# Refining an antibody Fv against a PEP-utilising enzyme mobile domain

The target was a PEP-utilising enzyme mobile domain-containing protein from bacterial candidate phyla, possibly just one domain of it. The site combined exposed strands with neighbouring loops and helices, offering both polar and hydrophobic surface.

Target sequence: MQQIKGFAGSQGSVTDIARVLLDINEIGKFEAGNILVTVSTSPQWTPIMRLASAIVTDIGGSLSHAAIVSREFGIPAVVGTKKATKTIKDGQKITVDGSKGIVYLS

Starting Fv: VH: QVQLQQPGAELVRPGASVKLSCKASGYTFTDYYMNWFKQRPDQGLEWIGRIYAYSLNTHYNQKFKDKAILTVDRSSSTAYMQLSSLTSEDSAVYYCTRADAYKSGFTPFAYWGQGTSVTVSS VL: DVVMTQTPLSLPVSLGDQASISCRSSQTLLQLLLRRHYHWYLQKPGQSPKLLIYKVSNRASGVPDRFSGSGSGTDFTLKISRVEAEDLGVYFCSQKVELPFTFGGGTKLEIK

The predicted pose of the binder on its target:
Amino acid sequence: MQQIKGFAGSQGSVTDIARVLLDINEIGKFEAGNILVTVSTSPQWTPIMRLASAIVTDIGGSLSHAAIVSREFGIPAVVGTKKATKTIKDGQKITVDGSKGIVYLS
Amino acid sequence: QVQLQQPGAELVRPGASVKLSCKASGYTFTDYYMNWFKQRPDQGLEWIGRIYAYSLNTHYNQKFKDKAILTVDRSSSTAYMQLSSLTSEDSAVYYCTRADAYKSGFTPFAYWGQGTSVTVSS
Amino acid sequence: DVVMTQTPLSLPVSLGDQASISCRSSQTLLQLLLRRHYHWYLQKPGQSPKLLIYKVSNRASGVPDRFSGSGSGTDFTLKISRVEAEDLGVYFCSQKVELPFTFGGGTKLEIK
């Protein structure tokens, strides 16, 4: 089982379908309940983050926008993975363990 | 050919529970959510919730959180919805449905069961 | 919840008529997602709903070109250029942007 390490952004664990969004213009492929995989988040991402079952980012730490907003929404997050957007395939089943800061690939 | 098979009818007493089934074939059951809808006569469709057959994750419409419990049996590729504390307001046709292929984020409800007509008779 | 409001609720027509059904979404948030997740379904008497139009304007497989969809913002329209007997039934619009997923109340297309 392949895994990607990052930092624990927001505790919890979920297994669901990943959508890899490299910029905000790709939000049309996101559906409520998907796992959002992106480079980083900022306030313009907040509406789509509200719909996500989990968040995974390449960049950021425990005080990043992604981590802080995920904790406010009560959804799992792994941040600072460096390579999640390049490793995870769009539509892939993944497990986000926000408590351990690990993403498991199927 | 994706198929979702539901029994045609259930007659139940007020206050009882019923467990509705939806047997899936023609696709990898664990790759998709199974969704459930309620339709009362001459009324619209109400989304009840969905269950991801791989992880057992569920999402419920708040209106149905205390009414419906969604489960699956992966070995038989069958989804279930248990409805509890039945009243006449629960008399309806209940559909299971699967979204279209999960590519590009465009997943309308493409595959529907034939529906189970539940009648709650006092 | 996102409320989908359809008009009219009943649409009596003669065969060969043009028909038009409107649907309005109660929320404008995430409008880019709304267009990609707005769909129309047809439920013929005694049958399950069937996908008719997806992403506002794209016909599902096997749907005749007399059906067309359009819209922008929160306002969407389904048109049938020449109604045939097989088109009779109840039409629903829907959104899959936010949970709970919601459908309009339906428009019954019927012979007057």
């Amino acid at each position: 089982m392949q895994q990607i390490k990052g930092f624990a952004g927001s505790q919890g664990s979920v297994t669901d379908i990943a959508r890899v969004l490299l910029d905000i213009n790709e939000i049309g492929k996101f559906e409520a309940g998907n796992i959002l995989v992106t480079v980083s988040t900022s306030p313009q991402w907040t509406p789509i983050m509200r719909l996500a079952s989990a968040i995974v980012t390449d960049i950021g730490g425990s005080l990043s926008h992604a981590a802080i907003v995920s904790r406010e929404f009560g959804i799992p997050a792994v941040v600072g993975t460096k390579k999640a957007t390049k490793t995870i395939k769009d539509g892939q089943k993944i497990t986000v363990d926000g408590s351990k800061g690990i993403v498991y690939l199927s | 050919q994706v198929q979702l098979q539901q029994p045609g009818a259930e007659l139940v007493r007020p206050g009882a529970s019923v467990k509705l089934s939806c047997k899936a074939s023609g696709y990898t059951f664990t790759d998709y959510y199974m969704n459930w809808f309620k339709q009362r006569p001459d009324q619209g469709l109400e989304w009840i919730g969905r269950i991801y057959a791989y992880s057992l994750n569920t999402h419920y419409n708040q209106k149905f959180k205390d009414k419906a419990i969604l489960t699956v049996d992966r070995s038989s590729s069958t989804a279930y919805m248990q409805l509890s504390s039945l009243t006449s307001e629960d008399s309806a046709v209940y559909y299971c449905t699967r979204a279209d292929a999960y590519k590009s984020g465009f997943t309308p409800f493409a595959y529907w069961g034939q529906g189970t007509s539940v009648t709650v008779s006092s | 919840d996102v409320v989908m409001t359809q008009t009219p609720l009943s649409l009596p027509v003669s065969l060969g008529d043009q028909a038009s059904i409107s649907c309005r979404s109660s929320q404008t948030l995430l409008q880019l997602l709304l267009r990609r997740h707005y769909h129309w379904y047809l439920q013929k008497p005694g049958q399950s709903p069937k996908l008719l139009i997806y992403k506002v304007s794209n016909r599902a497989s096997g749907v005749p070109d007399r059906f067309s969809g359009s819209g922008s913002g929160t306002d969407f329209t389904l048109k049938i250029s020449r109604v045939e007997a097989e088109d009779l039934g109840v039409y629903f619009c829907s959104q899959k942007v936010e949970l709970p997923f919601t459908f309009g109340g339906g428009t019954k297309l019927e012979i007057k």

All structures and reported effects on binding came from computation, not experiment. Numbering is sequential along each chain. Binder residues are marked VH or VL, and the reference is the best design at that point.

At the start, VH CDR1 and CDR2 lay against target T15–I17 and K93. VL CDR1 and CDR3 covered target I27–A32, P47 and L51.

## Round 1: VL R35M and VL L99F

VL R35, in CDR1, had no persistent target contact, while VL L99, in CDR3, rested against target A32. The predicted effect on binding, judged against the starting design, was a large improvement, and the variant became the reference.

VL F99 covered both target A32 and G33, while VL M35 made no lasting contact. A flat ring probably suited these small residues, which leave the backbone accessible, although removing the arginine may also have helped.

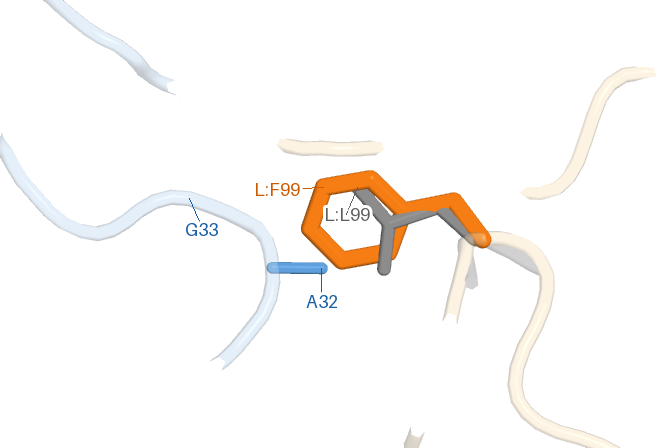
VL L99F beside target A32 and G33, with the old side chain gray, the new one orange and target residues blue. Here and below, any dashes link polar atoms that lie close in one sampled model; only those that persist from model to model count as bonds in the text.

## Round 2: VH N57L and VH Y102T

VH N57, in CDR2, hydrogen-bonded to target D16, and VH Y102, in CDR3, grazed target R19. The variant was predicted to be strongly affinity-lowering and was dropped.

Its placement on the target was too uncertain to read contacts. Leucine cannot replace an amide's hydrogen bond, which was one possible cause, but the loss of the tyrosine could not be separated from it.

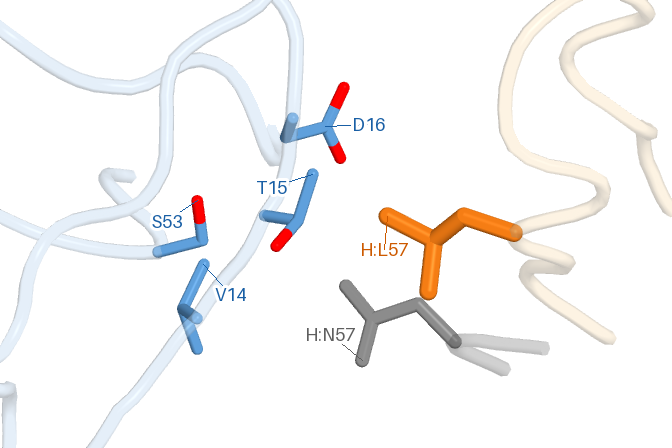
VH N57L with target V14, T15, D16 and S53.

## Round 3: VH A99V and VL V97T

Both positions lay in CDR3 loops. VH A99 had no regular target contact, and VL V97 only brushed target A32 and L51. The variant's affinity was estimated to be higher than the reference's, and both mutations were kept.

Neither residue gained a contact itself. Elsewhere, VH N57 reached target V14, VH H59 hydrogen-bonded to target S53, and VL L29 met target P47. The salt bridge from VH D31 to target K93 disappeared, as did a hydrogen bond from VL H37 to the target F30 backbone. The benefit was probably indirect, through how the loops sat.

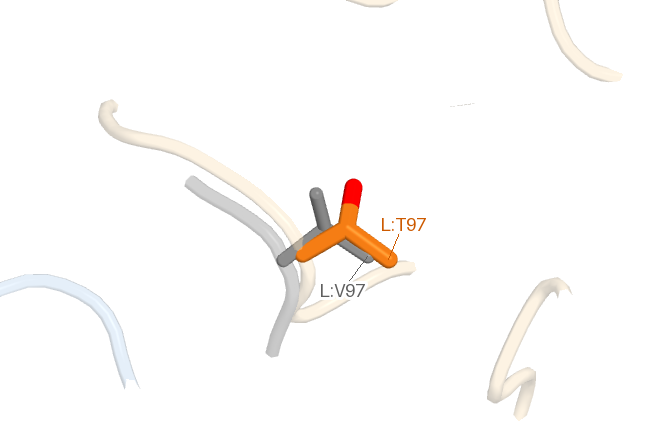
VL V97T, with no target residue near enough to draw.

## Round 4: VH S55Q and VH N57R

VH S55, in CDR2, sat against target T15 and hydrogen-bonded to its backbone. VH N57 touched target V14 and hydrogen-bonded to target D16 and S53. The variant was expected to bind far more weakly than the reference and was set aside.

No reliable pose emerged. Both replacements could still form hydrogen bonds, and arginine might seem a natural partner for aspartate, but they were probably too long for a loop lying so close to the strand.

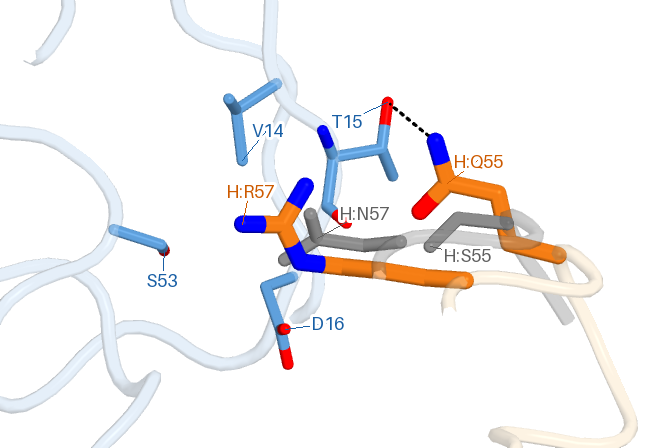
VH S55Q and N57R with target V14, T15, D16 and S53.

## Round 5: VH S55P and VH G105E

VH S55 held the backbone of target T15, while VH G105, in CDR3, skimmed target G28, K29 and E31. Predicted affinity after these mutations was greatly reduced, so neither was kept.

The model could not place this variant with confidence. Proline removes the serine hydroxyl and constrains the backbone, while glutamate adds bulk and negative charge near target E31. Either could have been responsible.

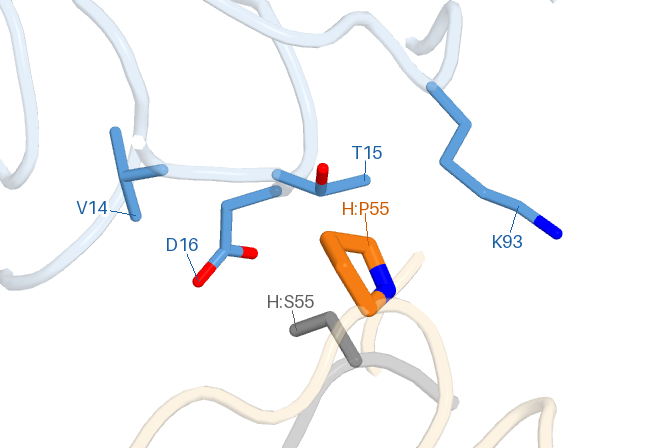
VH S55P overlaid on the earlier pose, with target V14, T15, D16 and K93.

## Round 6: VH Y102W and VH S104Q

By now VH Y102 lay against target I17 and hydrogen-bonded to target K93 and, through its backbone, to target R19. Its CDR3 neighbour VH S104 was marginally in contact with target R19 and K29. The computed effect on binding was a reduction, and the reference stood.

VH W102 leaned on target R19 and G91 without those hydrogen bonds, and VH Q104 found no partner. VH D31 regained its salt bridge, but the contacts of VH N57 with target V14 and VH H59 with target S53 were lost. The larger side chains may have unsettled the neighbouring CDR2 loop.

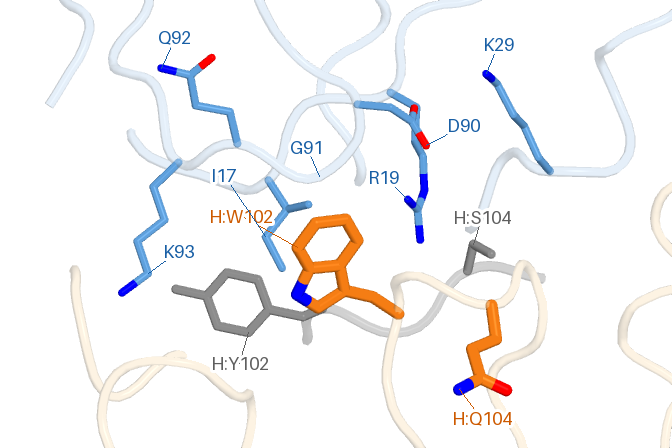
VH Y102W and S104Q with target I17, R19, K29 and D90–K93.

## Round 7: VH Y33R and VL E98M

VH Y33, in CDR1, both covered and hydrogen-bonded to target D16. VL E98, in CDR3, rested on target L51. The pair was predicted to be strongly affinity-lowering and was discarded.

VH R33 did form a salt bridge with target D16, but VL M98 hardly reached target L51, and VL L30 also left it. The VH CDR2 contacts with target V14 and S53 again suffered. A new charge pair apparently could not make up for the lost packing.

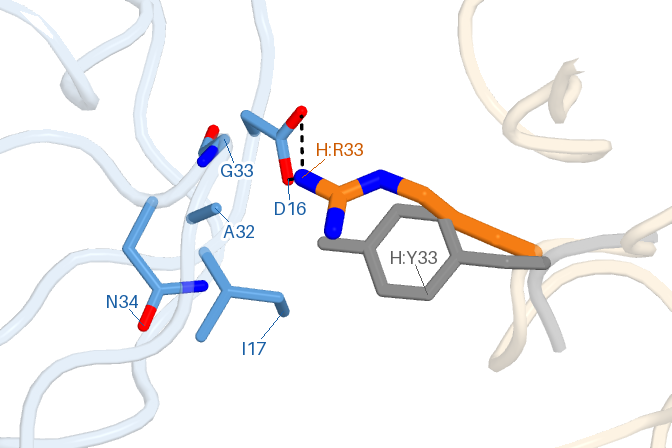
VH Y33R with target D16, I17, A32, G33 and N34.

## Round 8: VH S55G and VH N57V

Together, VH S55 and N57 hydrogen-bonded to the target's T15 backbone, D16 and S53. The variant's affinity was estimated to be far below that of the reference, which was retained.

VH G55 and V57 only grazed the target strand, and those hydrogen bonds vanished. A new contact between VH Y102 and target K93 did not compensate. Being compact was apparently not enough here without the polar groups.

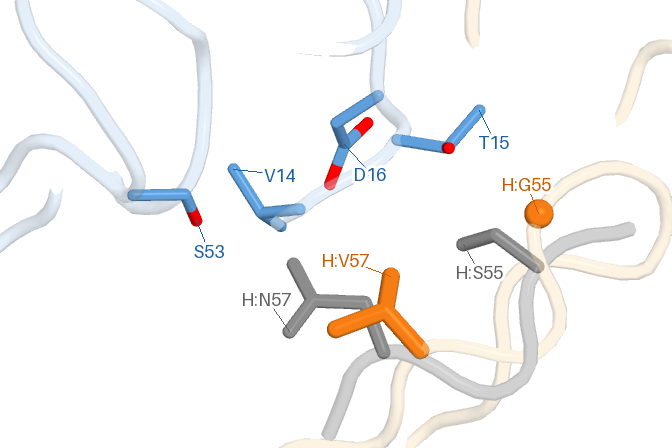
VH S55G and N57V with target V14, T15, D16 and S53.

## Round 9: VH H59F and VH F106L

VH H59, in CDR2, hydrogen-bonded to target S53, and VH F106, in CDR3, lightly touched target E31. The variant was expected to bind more strongly and became the new reference.

VH F59 lay across target G33 and S53, and the backbone of VH L106 hydrogen-bonded to target E31. VH R50 exchanged its hydrogen bond to the target A32 backbone for a salt bridge with target D16. A ring over small residues may again have helped, though these gains could not be disentangled.

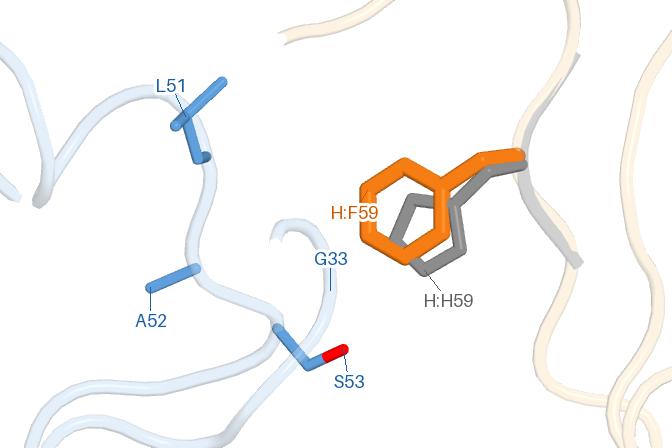
VH H59F with target G33, L51, A52 and S53.

## Round 10: VH N57Q and VL T97R

VH N57 still linked target V14, D16 and S53, while VL T97 sat at the fringe of target A32 and L51. Modelled affinity after the mutations was sharply reduced, and both were dropped.

There was no dependable pose to inspect. Glutamine keeps the amide but extends it by a carbon, so exact reach may have mattered. Alternatively, arginine may have been poorly accommodated beside the hydrophobic target L51.

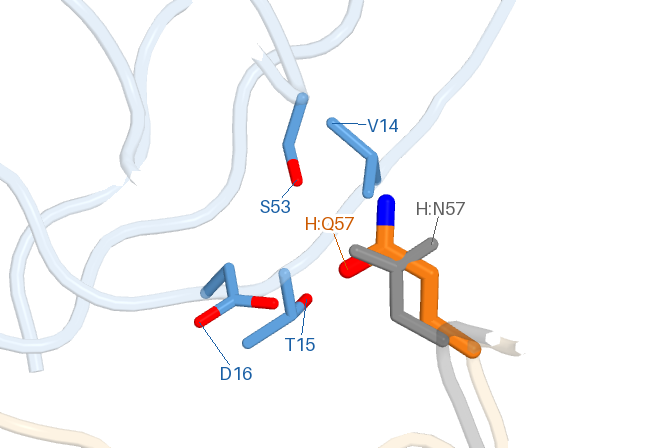
VH N57Q overlaid on the earlier pose, with target V14, T15, D16 and S53.

## Round 11: VH Y52L and VL T97Y

VH Y52, in CDR2, lay against target D16, and VL T97 had only glancing contact with target A32 and L51. The predicted effect on binding was a reduction, leaving the reference unchanged.

VH L52 still touched target D16, while VL Y97 met target L51 and made a backbone-to-backbone hydrogen bond with target A32. However, VH R50 switched from target D16 to E31 and A32, and VH N57 lost target V14 and S53. The local gains seemed to come at the expense of the hold on the strand.

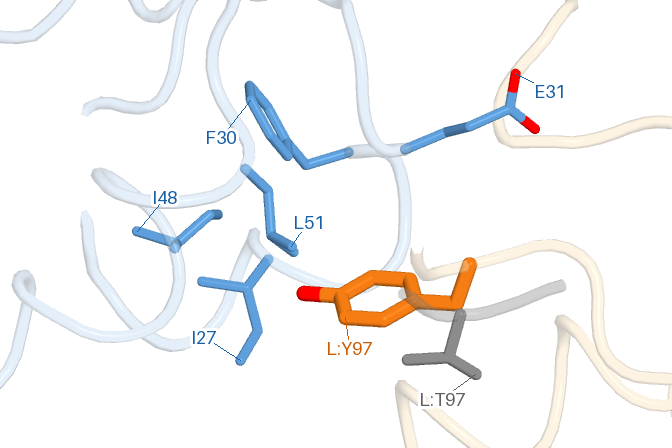
VL T97Y with target I27, F30, E31, I48 and L51.

## Round 12: VH L106E and VH P108G

In CDR3, VH L106 hydrogen-bonded through its backbone to target E31, while VH P108 had no sustained target contact. The variant was predicted to be affinity-enhancing and took over as the reference.

VH E106 only brushed target E31, and VH G108 stayed clear of the target. VH Y33 gained contact with target I17 and a hydrogen bond to target N34, and VH D31 again paired with target K93. VL L30 and L34 lost hydrophobic contacts. The mutated residues' own contacts did not explain the gain, but replacing proline with glycine may have let the loop resettle.

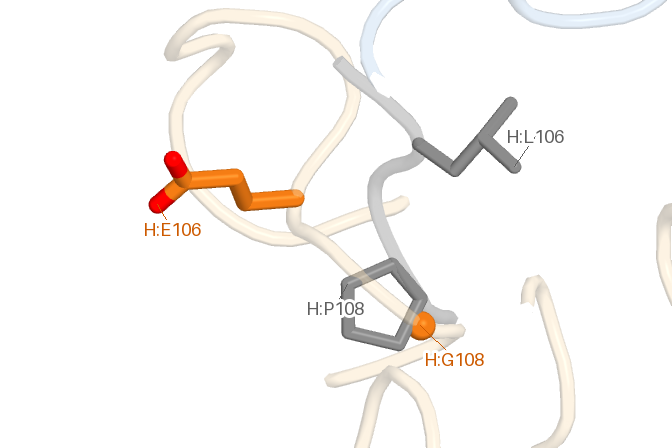
VH L106E and P108G with the old binder overlaid on the new pose and no target residue near enough to draw.

## Round 13: VH Y33V and VH F59Q

VH Y33 covered target D16 and I17 and hydrogen-bonded to target D16 and N34. VH F59 covered target G33 and S53. The variant's affinity was estimated to be much lower than the reference's, and it was not kept.

Neither replacement held a target contact. The pose shifted, with VH Y52 leaving target I17 and VH N57 leaving target V14 and S53. The rings probably helped seat the whole VH face, though their individual shares were unknown.

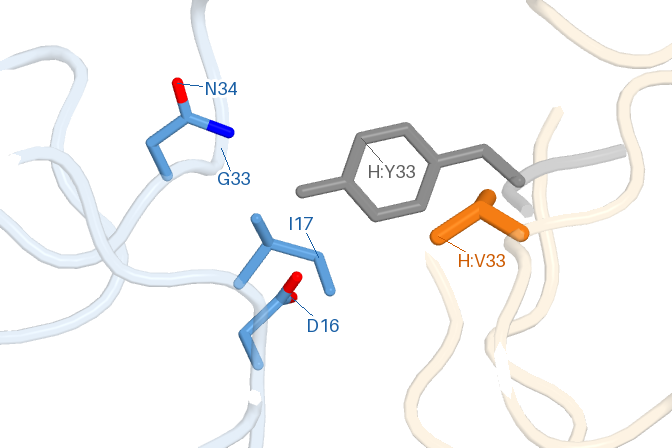
VH Y33V with target D16, I17, G33 and N34.

## Round 14: VH Y102F and VL T97S

VH Y102 rested against target I17 and R19, and VL T97 just reached target L51. The variant was expected to bind on par with the reference, which stayed in place.

VH F102 made no consistent contact, and VL S97 remained peripheral. VL Q31 replaced VL L29 against target P47, and VL H37 hydrogen-bonded to the target F30 backbone. Either the tyrosine's contacts mattered little in this setting, or the VL adjustments offset their loss.

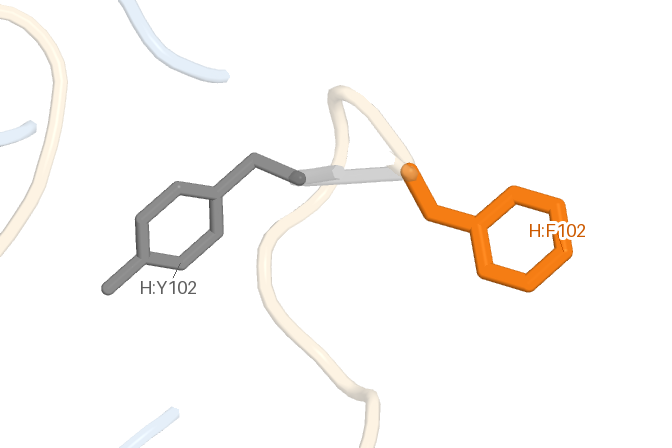
VH Y102F with the old binder overlaid on the new pose and no target residue near enough to draw.

## Round 15: VH R50Y and VH S104V

VH R50, in CDR2, formed a salt bridge with target D16, and VH S104 skimmed target G28 and K29. Predicted affinity after these mutations was reduced, so neither was adopted.

VH V104 settled against target R19 and K29, but VH Y50 only grazed target A32 and G33. VH Y33 lost target I17 and N34, and the VH D31 salt bridge broke. The added packing probably could not repay the loss of charge pairing and the disturbance around target D16.

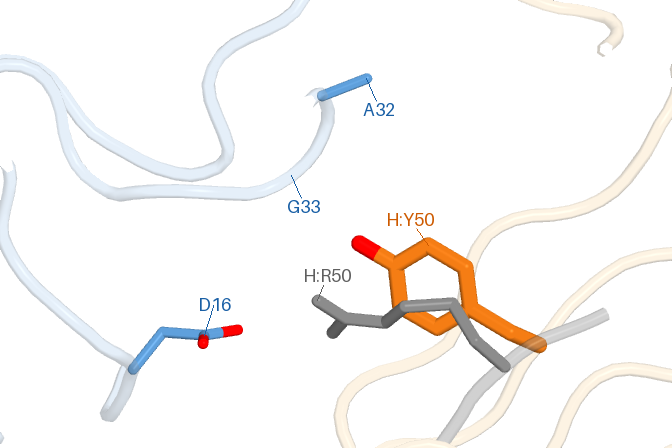
VH R50Y with target D16, A32 and G33.

## What this target wants from a binder

The best design was the round 12 variant, predicted to bind far better than the start, with a confidently modelled interface. It carried VH H59F, A99V, F106E and P108G, and VL R35M, V97T and L99F.

Final Fv: VH: QVQLQQPGAELVRPGASVKLSCKASGYTFTDYYMNWFKQRPDQGLEWIGRIYAYSLNTFYNQKFKDKAILTVDRSSSTAYMQLSSLTSEDSAVYYCTRVDAYKSGETGFAYWGQGTSVTVSS VL: DVVMTQTPLSLPVSLGDQASISCRSSQTLLQLLLMRHYHWYLQKPGQSPKLLIYKVSNRASGVPDRFSGSGSGTDFTLKISRVEAEDLGVYFCSQKTEFPFTFGGGTKLEIK

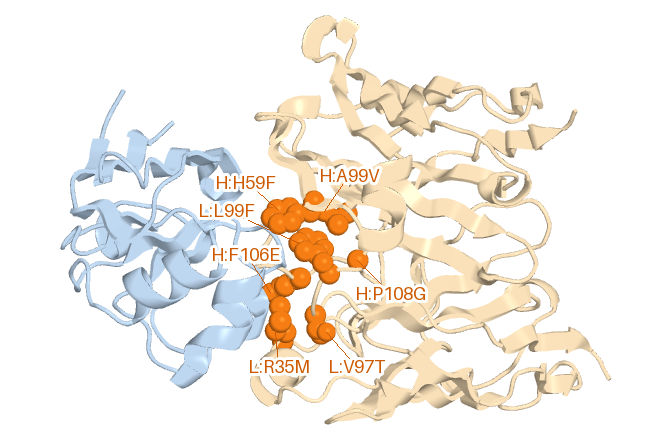
The final complex, with the target pale blue, the binder pale orange and side chains that differ from the start as orange spheres.

Mutations always came in pairs, so preferences at single positions remained inferences. The predictions favored a close polar fit to target V14–I17: serine at VH 55 for the T15 backbone, asparagine at VH 57 for D16 and S53, and arginine at VH 50 to pair with D16. Tyrosines at VH 33, 52 and 54 surrounded this strand, and VH D31 paired with target K93, although that salt bridge did not track the outcomes.

The predictions also favored phenylalanines at VH 59 and VL 99 over the small target residues A32, G33 and S53. In the final model, hydrophobic VL L29 and L32 covered target P47, VL M35 had come to lie against target I27, F30 and L51, and VL K96 paired with target E31. Small residues such as threonine or serine suited VL 97.

The changes to avoid were replacements of VH Y33, S55 or N57, since every variant containing one was predicted to bind far more weakly. New salt bridges or packing elsewhere did not pay when they came with a looser hold around target D16.